Shaping a minibinder against a Burkholderiaceae lysozyme

The target is a lysozyme from Burkholderiaceae, possibly one domain of a larger protein. Its site is a mostly helical surface with an adjoining loop near the N-terminus.

Target sequence: MAVNNLIASQSCVDRIKATEELRLVGYLCPAGVPTDGWGHTGPEVRVGRQITLATAQANFDGDLYRKAEQPILNSVKVPLNQNQFDALVSLVFNIGAGNFASSTLLQKLNNRDYAGAAGQFLVWNKVRDPHTKQLVVSNGLSARRAAEKATFETAVA

Starting binder, 66 residues: DIAEALSKLSEDLKASFKKAVKKFSKAKKKGKDILPPARRFFFLAADKNKDDAEVIKEIYEELLKQ

Co-folded model of the target and the binder:
Amino acid sequence: MAVNNLIASQSCVDRIKATEELRLVGYLCPAGVPTDGWGHTGPEVRVGRQITLATAQANFDGDLYRKAEQPILNSVKVPLNQNQFDALVSLVFNIGAGNFASSTLLQKLNNRDYAGAAGQFLVWNKVRDPHTKQLVVSNGLSARRAAEKATFETAVA
Amino acid sequence: DIAEALSKLSEDLKASFKKAVKKFSKAKKKGKDILPPARRFFFLAADKNKDDAEVIKEIYEELLKQ
């Protein structure tokens, strides 16, 4: 049974949406994948097809649940407050459930090392340089990870 | 259109979903932000009732269109 019974707050959702451009007409992402809405992919997505805002919203909510909320609720075995949950949702939505499942962050968190887990947000700040194929630090990801860490460390009022 | 989507649900889910849709629709008309509780209700239900998952998502989409 899951220890936590939490859902991402609207402020968390708004911040994630701010990092994803809304596209109501399907397009090919740089990796060649049909995409619409807020970064949504799936077998039903068609390049050039217009979707409604309601469809984009429902797809985002499903993606948020499946890609972030559910993995966190299933794998975190220690109590979280709302700010900690929101920070994890933002991180996991970005890095993926697979990376989270094998992360040092999750290991530390499940050992009740909340401070150590907070520090582990900062390590997820690299992108692959398309020319050198090397992982390099992204200033944008570094800033995002720092903000997520700060959210994780913010006391609930 | 939401009534049509509701009619596609398994019978044992219809009563609870009709009640939930009525509650969320009323709150939405009053200007409340229904998305946190509605996301939880609909996507948790879809996970627990996989045979109805596509219909449950359709109902959610219809609710958002209102």

All structures and outcomes here are computed, so every verdict on binding is a prediction from a modeled interface. Each trial alters the working design, the best binder so far, whose third and fourth helices face the target.

1. The binder's F43, in helix 3, lies against the target's D61, G62 and Y65. Could F43L cost the binder some grip? Yes, the predicted grip loosens. No reliable pose emerges; leucine may cover this patch less well than a broad aromatic ring.

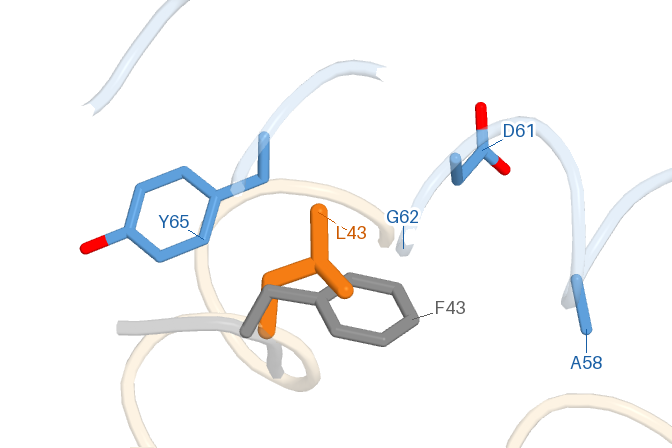
F43L beside the target's A58, D61, G62 and Y65, with the old side chain gray, the new one orange and target residues blue. Only one of the repeated predictions is pictured each time, with dashes for its possible hydrogen bonds; only those that persist from model to model count as bonds in the text.

2. The neighboring L44 only grazes the target's Y65. What happens if we go with L44I? Predicted binding is roughly unchanged. Isoleucine does rest against Y65, but exchanging similar hydrophobic side chains apparently adds little, and L44 stays.

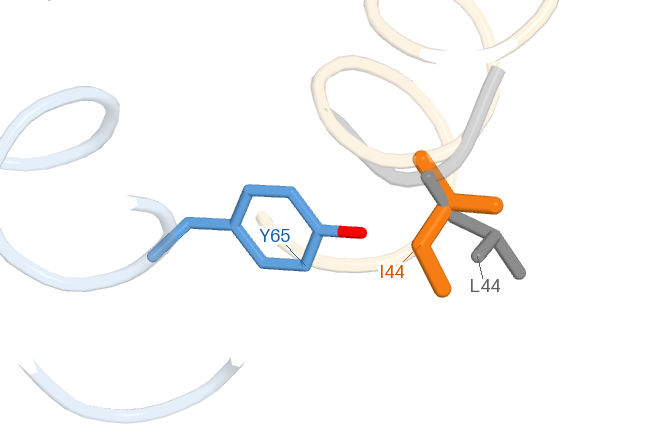
L44I beside the target's Y65.

3. In helix 3, R39 hydrogen-bonds to the target's A8 backbone, leans on D61 and L64, and forms a salt bridge with E69. Does R39Q hold the target more firmly? No, far less firmly in the prediction. Its placement is uncertain; glutamine is still fairly bulky but lacks the charge for that bridge.

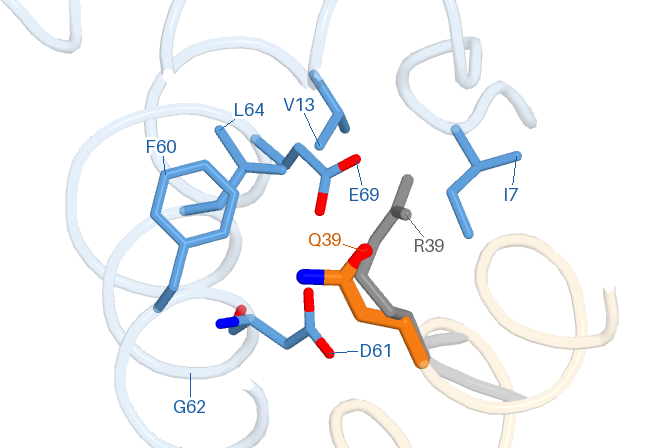
R39Q laid onto the earlier pose, near the target's I7, D61, L64 and E69.

4. Next along, R40 hydrogen-bonds to the target's N5 and L6 backbone and touches I7. Does R40I leave affinity intact? No, predicted affinity drops. The model finds no convincing pose, plausibly because isoleucine's side chain cannot hydrogen-bond to the loop.

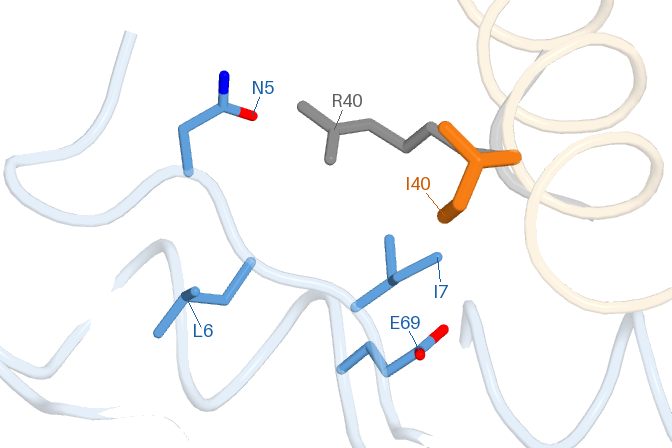
R40I near the target's N5, L6, I7 and E69.

5. Could R39E, replacing the arginine that reaches the target's A8, D61, L64 and E69, weaken the grip? Yes, the predicted grip loosens greatly. The pose is unresolved, but a negative charge near D61 and E69 would probably be repelled.

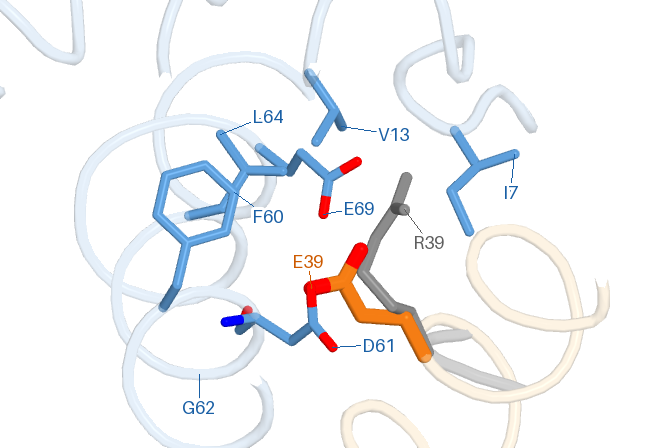
R39E laid onto the earlier pose, near the target's D61, L64 and E69.

6. D47, in helix 3, touches the target's Y65 and hydrogen-bonds to Q70. What does D47L do? Very little to predicted binding, so it is not kept. Leucine meets Y65, Q70 and L73, while the binder's A46 gains contact with the target's Y65 and L44 with I7. The added packing may just offset the lost hydrogen bond.

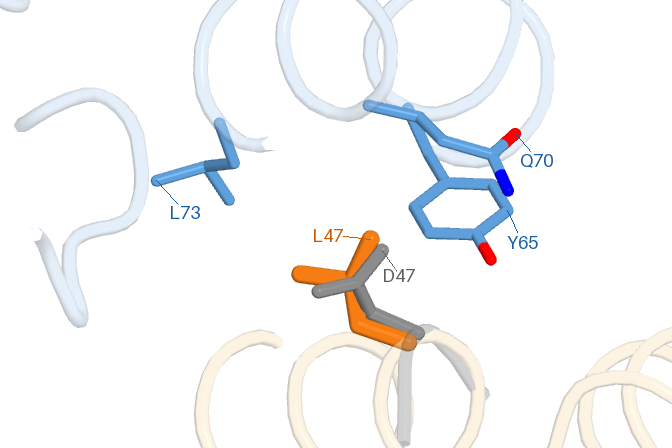
D47L with the old binder laid onto the new pose, near the target's Y65, Q70 and L73.

7. In helix 4, E61 rests on the target's A58. Is the target bound more firmly with E61M? No, predicted binding is less firm. No dependable pose results, and the contacts do not explain why.

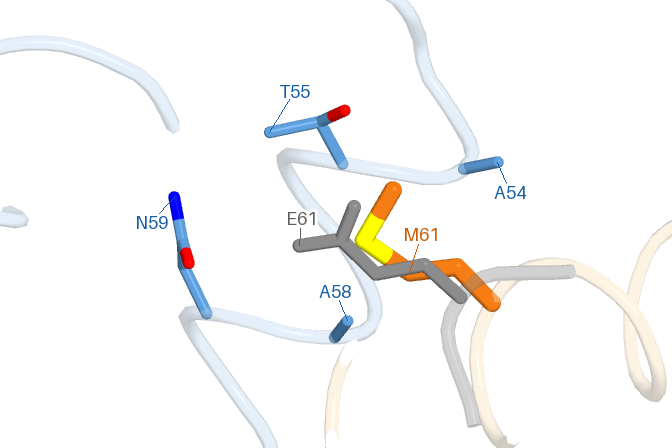
E61M near the target's A54, T55, A58 and N59.

8. In helix 3, P36 skims the target's I7 and Q10, while D47 meets Y65 and Q70. Do P36R and D47N together leave affinity intact? Predicted affinity actually rises sharply, and both enter the working design. R36 lies against the target's I7 and hydrogen-bonds to the A8 backbone. N47 touches the target's Y65 and bonds to it through its own backbone, while R40 gains a bond to the target's N5 backbone. Better anchoring to the loop may help, but neither substitution is tested alone.

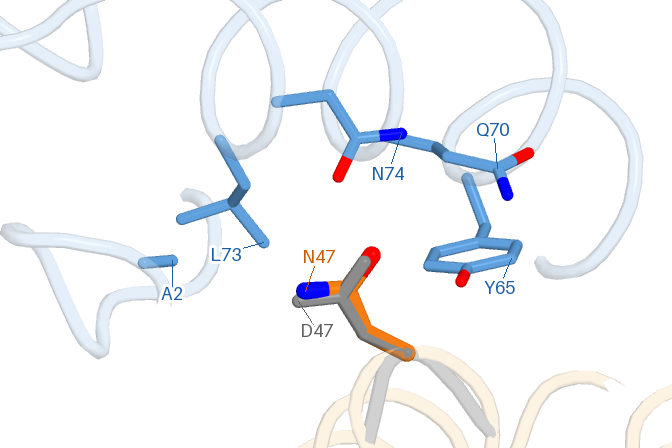
D47N with the old binder laid onto the new pose, near the target's Y65, Q70 and L73.

9. Could F43R, removing the ring from the target's D61, G62 and Y65, cost some grip? Yes, a great deal of predicted grip. The binder finds no clear placement. Despite the acids nearby, a flexible charged chain seems a poor stand-in for a flat ring.

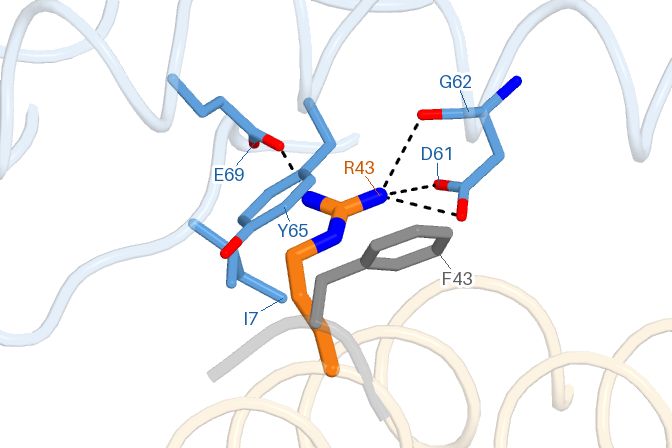
F43R near the target's D61, G62, Y65 and E69.

10. L64, in helix 4, sits on the target's Q57 and A58. What happens with L64Q? Predicted binding gets much weaker. Glutamine only brushes A54, Q57 and A58, suggesting that snug nonpolar packing matters here. The binder's K57 also ends up near the target's like-charged R66.

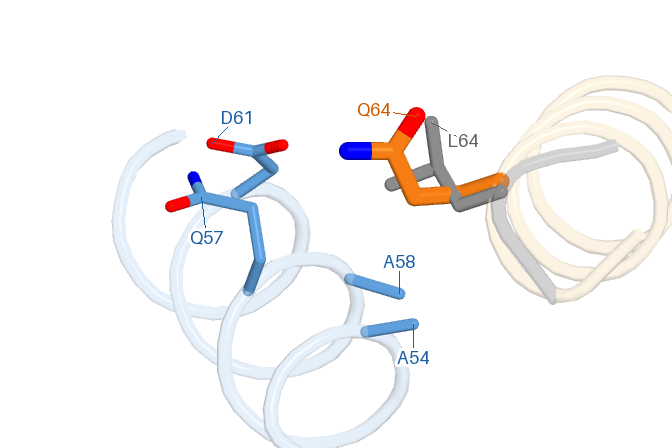
L64Q near the target's A54, Q57, A58 and D61.

11. A46, in helix 3, hardly reaches the target's Y65. Does A46D give a firmer hold? No, the predicted hold is far weaker. Aspartate forms a salt bridge with the target's R66, so the contacts do not account for the loss; shedding water from the charge may cost more than the bridge returns.

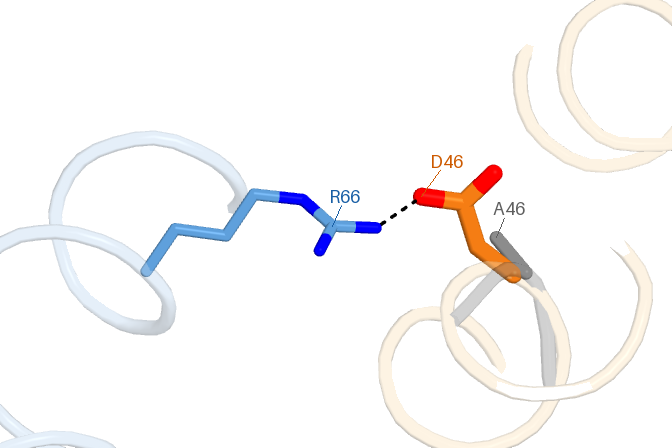
A46D with the old binder laid onto the new pose, beside the target's R66.

12. K50, in helix 4, just grazes the target's N74. Does affinity survive K50D intact? No, predicted affinity falls. Aspartate keeps no lasting target contact. So slight a lost contact explains little, though the charge reversal may matter.

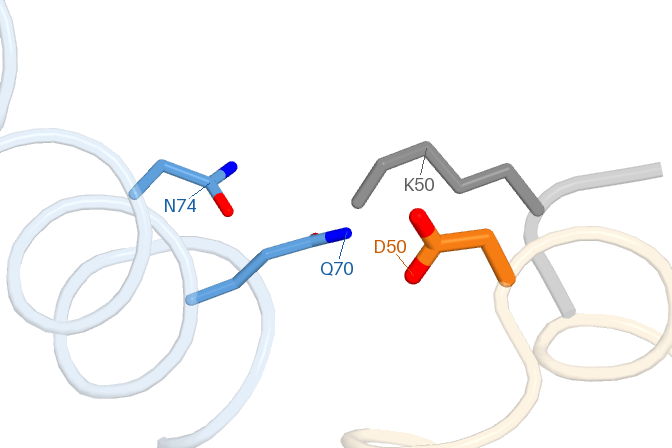
K50D near the target's Q70 and N74.

13. R39 now touches the target's I7, bonds to the A8 backbone, and pairs with D61 and E69. Could R39H loosen the grip? Yes, severely in the prediction. No trustworthy pose appears; histidine probably occupies space without reproducing arginine's reach or charge.

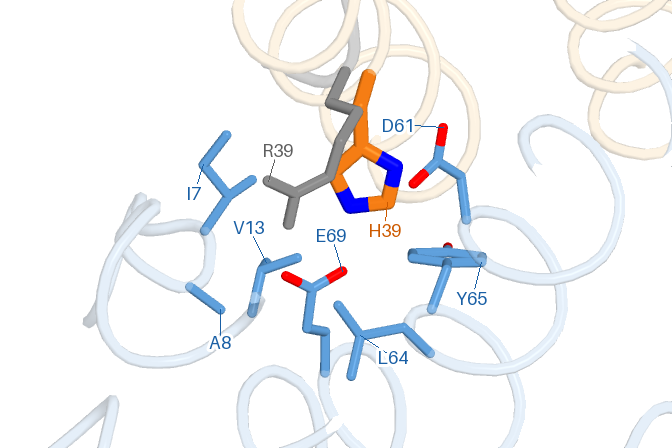
R39H laid onto the earlier pose, near the target's I7, A8, D61 and E69.

14. What if F43Q replaces the ring lying on the target's D61, G62 and Y65? Predicted binding weakens greatly. Glutamine touches I7 and Y65 and hydrogen-bonds to E69, but the pose shifts and the binder's R36 loses the target's I7 and A8. With leucine and arginine also faring worse, the ring appears to help seat the helix.

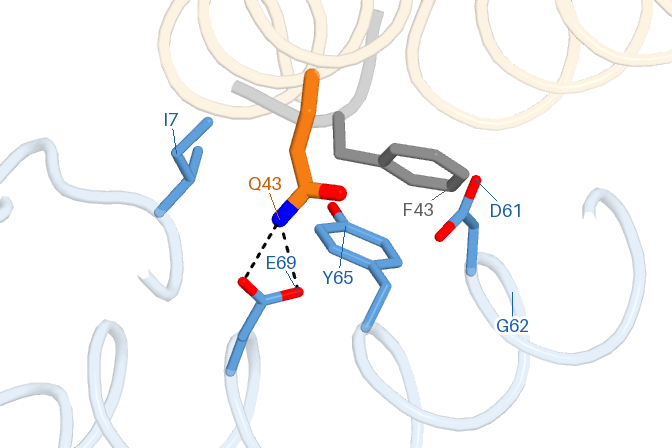
F43Q near the target's I7, D61, G62, Y65 and E69.

15. R40 currently bonds to the target's N5 backbone and touches I7. Does R40W bind more firmly? No, less firmly by prediction. Tryptophan lies against L6 and I7 without the hydrogen bond. As with isoleucine, hydrophobic bulk seems not to replace arginine's polar contact.

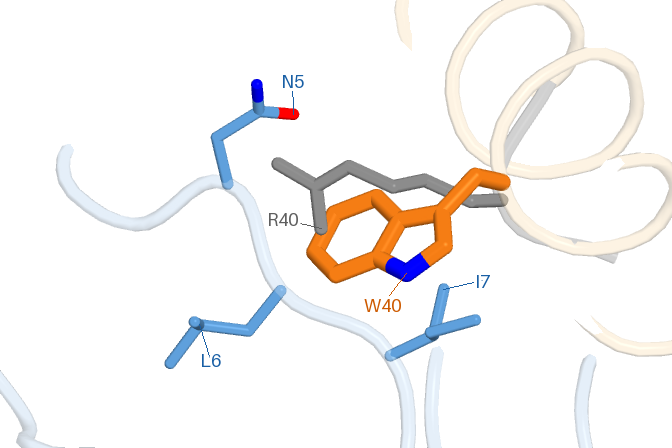
R40W beside the target's N5, L6 and I7.

16. In helix 4, Y60 touches and hydrogen-bonds to the target's D61, and the binder's E61 rests on the target's A58. Do Y60A and E61R preserve affinity? No, predicted affinity drops steeply, with no credible pose. Losing tyrosine's bond is a plausible cause, but the two effects cannot be separated.

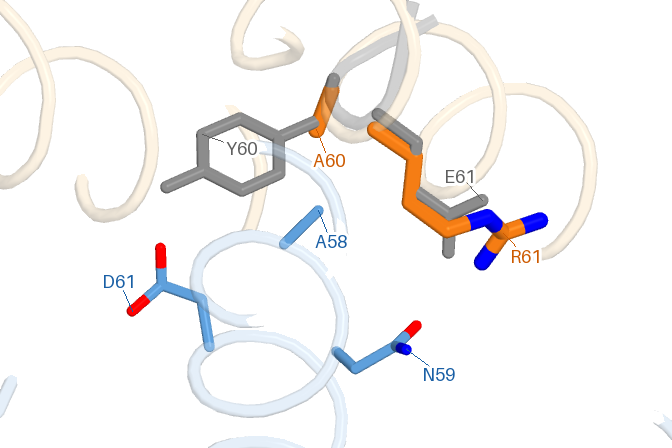
Y60A and E61R laid onto the earlier pose, near the target's A58, N59 and D61.

17. Could R39A, removing the arginine that meets the target's I7, A8, D61 and E69, cost some grip? No, the predicted grip tightens greatly, and A39 is kept. Alanine touches the target's D61, the pose shifts, and the binder's R36 gains the target's S9, Q10 and V13, although R40 loses its N5 bond. Alanine may free room for R36, whereas glutamine, glutamate and histidine give up arginine's contacts while still taking up space. Of those three, only histidine is tested alongside R36.

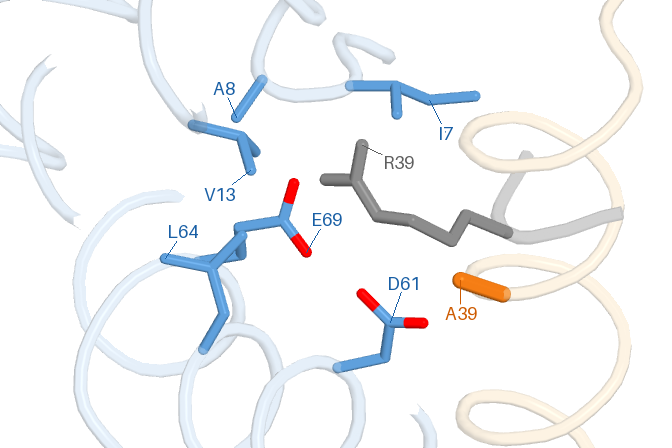
R39A near the target's I7, A8, V13, D61, L64 and E69.

18. The binder's E61 now touches the target's T55 and A58 and hydrogen-bonds to T55. What happens with E61I? Predicted binding improves, and I61 is kept. Isoleucine retains both contacts without the bond. Its compact branched shape may suit these small residues; methionine fared worse in an earlier background, so hydrophobicity alone is a doubtful explanation.

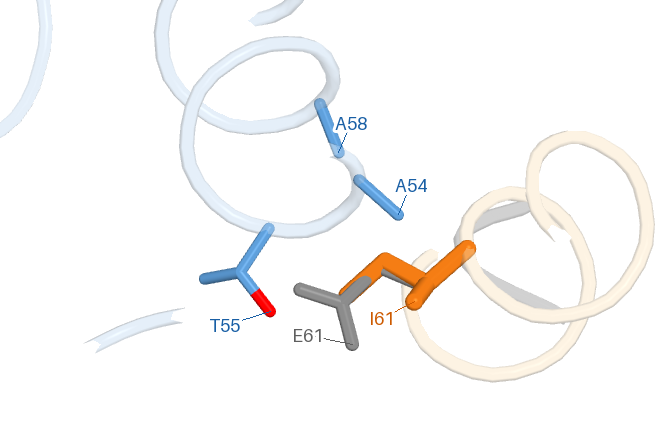
E61I beside the target's A54, T55 and A58.

The best design carries P36R, R39A, D47N and E61I, and is predicted to bind far better than the start, with a confidently modeled interface.

Final sequence: DIAEALSKLSEDLKASFKKAVKKFSKAKKKGKDILRPAARFFFLAANKNKDDAEVIKEIYIELLKQ

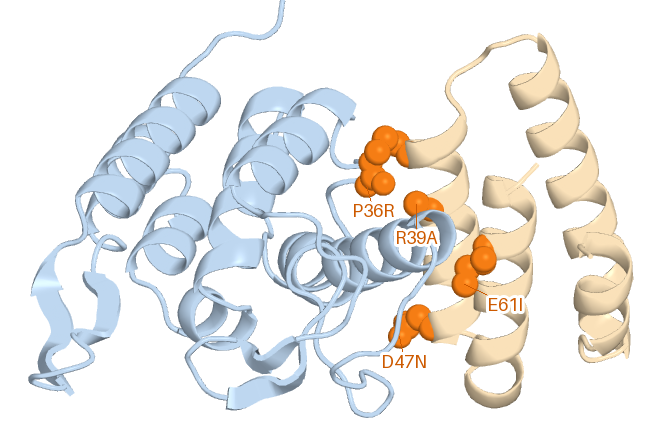
The final complex, target pale blue and binder pale orange, with side chains that differ from the start as orange spheres.

On binder helix 3, the predictions favor arginines at 36 and 40, with a small alanine at 39 when R36 is present. In the final model, both arginines hydrogen-bond to the target's loop backbone and pair with its E69, and R36 also pairs with its D61. Position 43 favors phenylalanine over the target's D61, G62 and Y65, while 44 and 47 tolerate some variation.

On helix 4, the predictions favor isoleucine at 61 against the target's T55 and A58, and leucine at 64 against its Q57. Y60, bonded to the target's D61, looks worth keeping, though it is never changed alone.

They disfavor midsized polar residues at 39, hydrophobic replacements at 40, losing the ring at 43, aspartate at 46 or 50, methionine at 61 and glutamine at 64.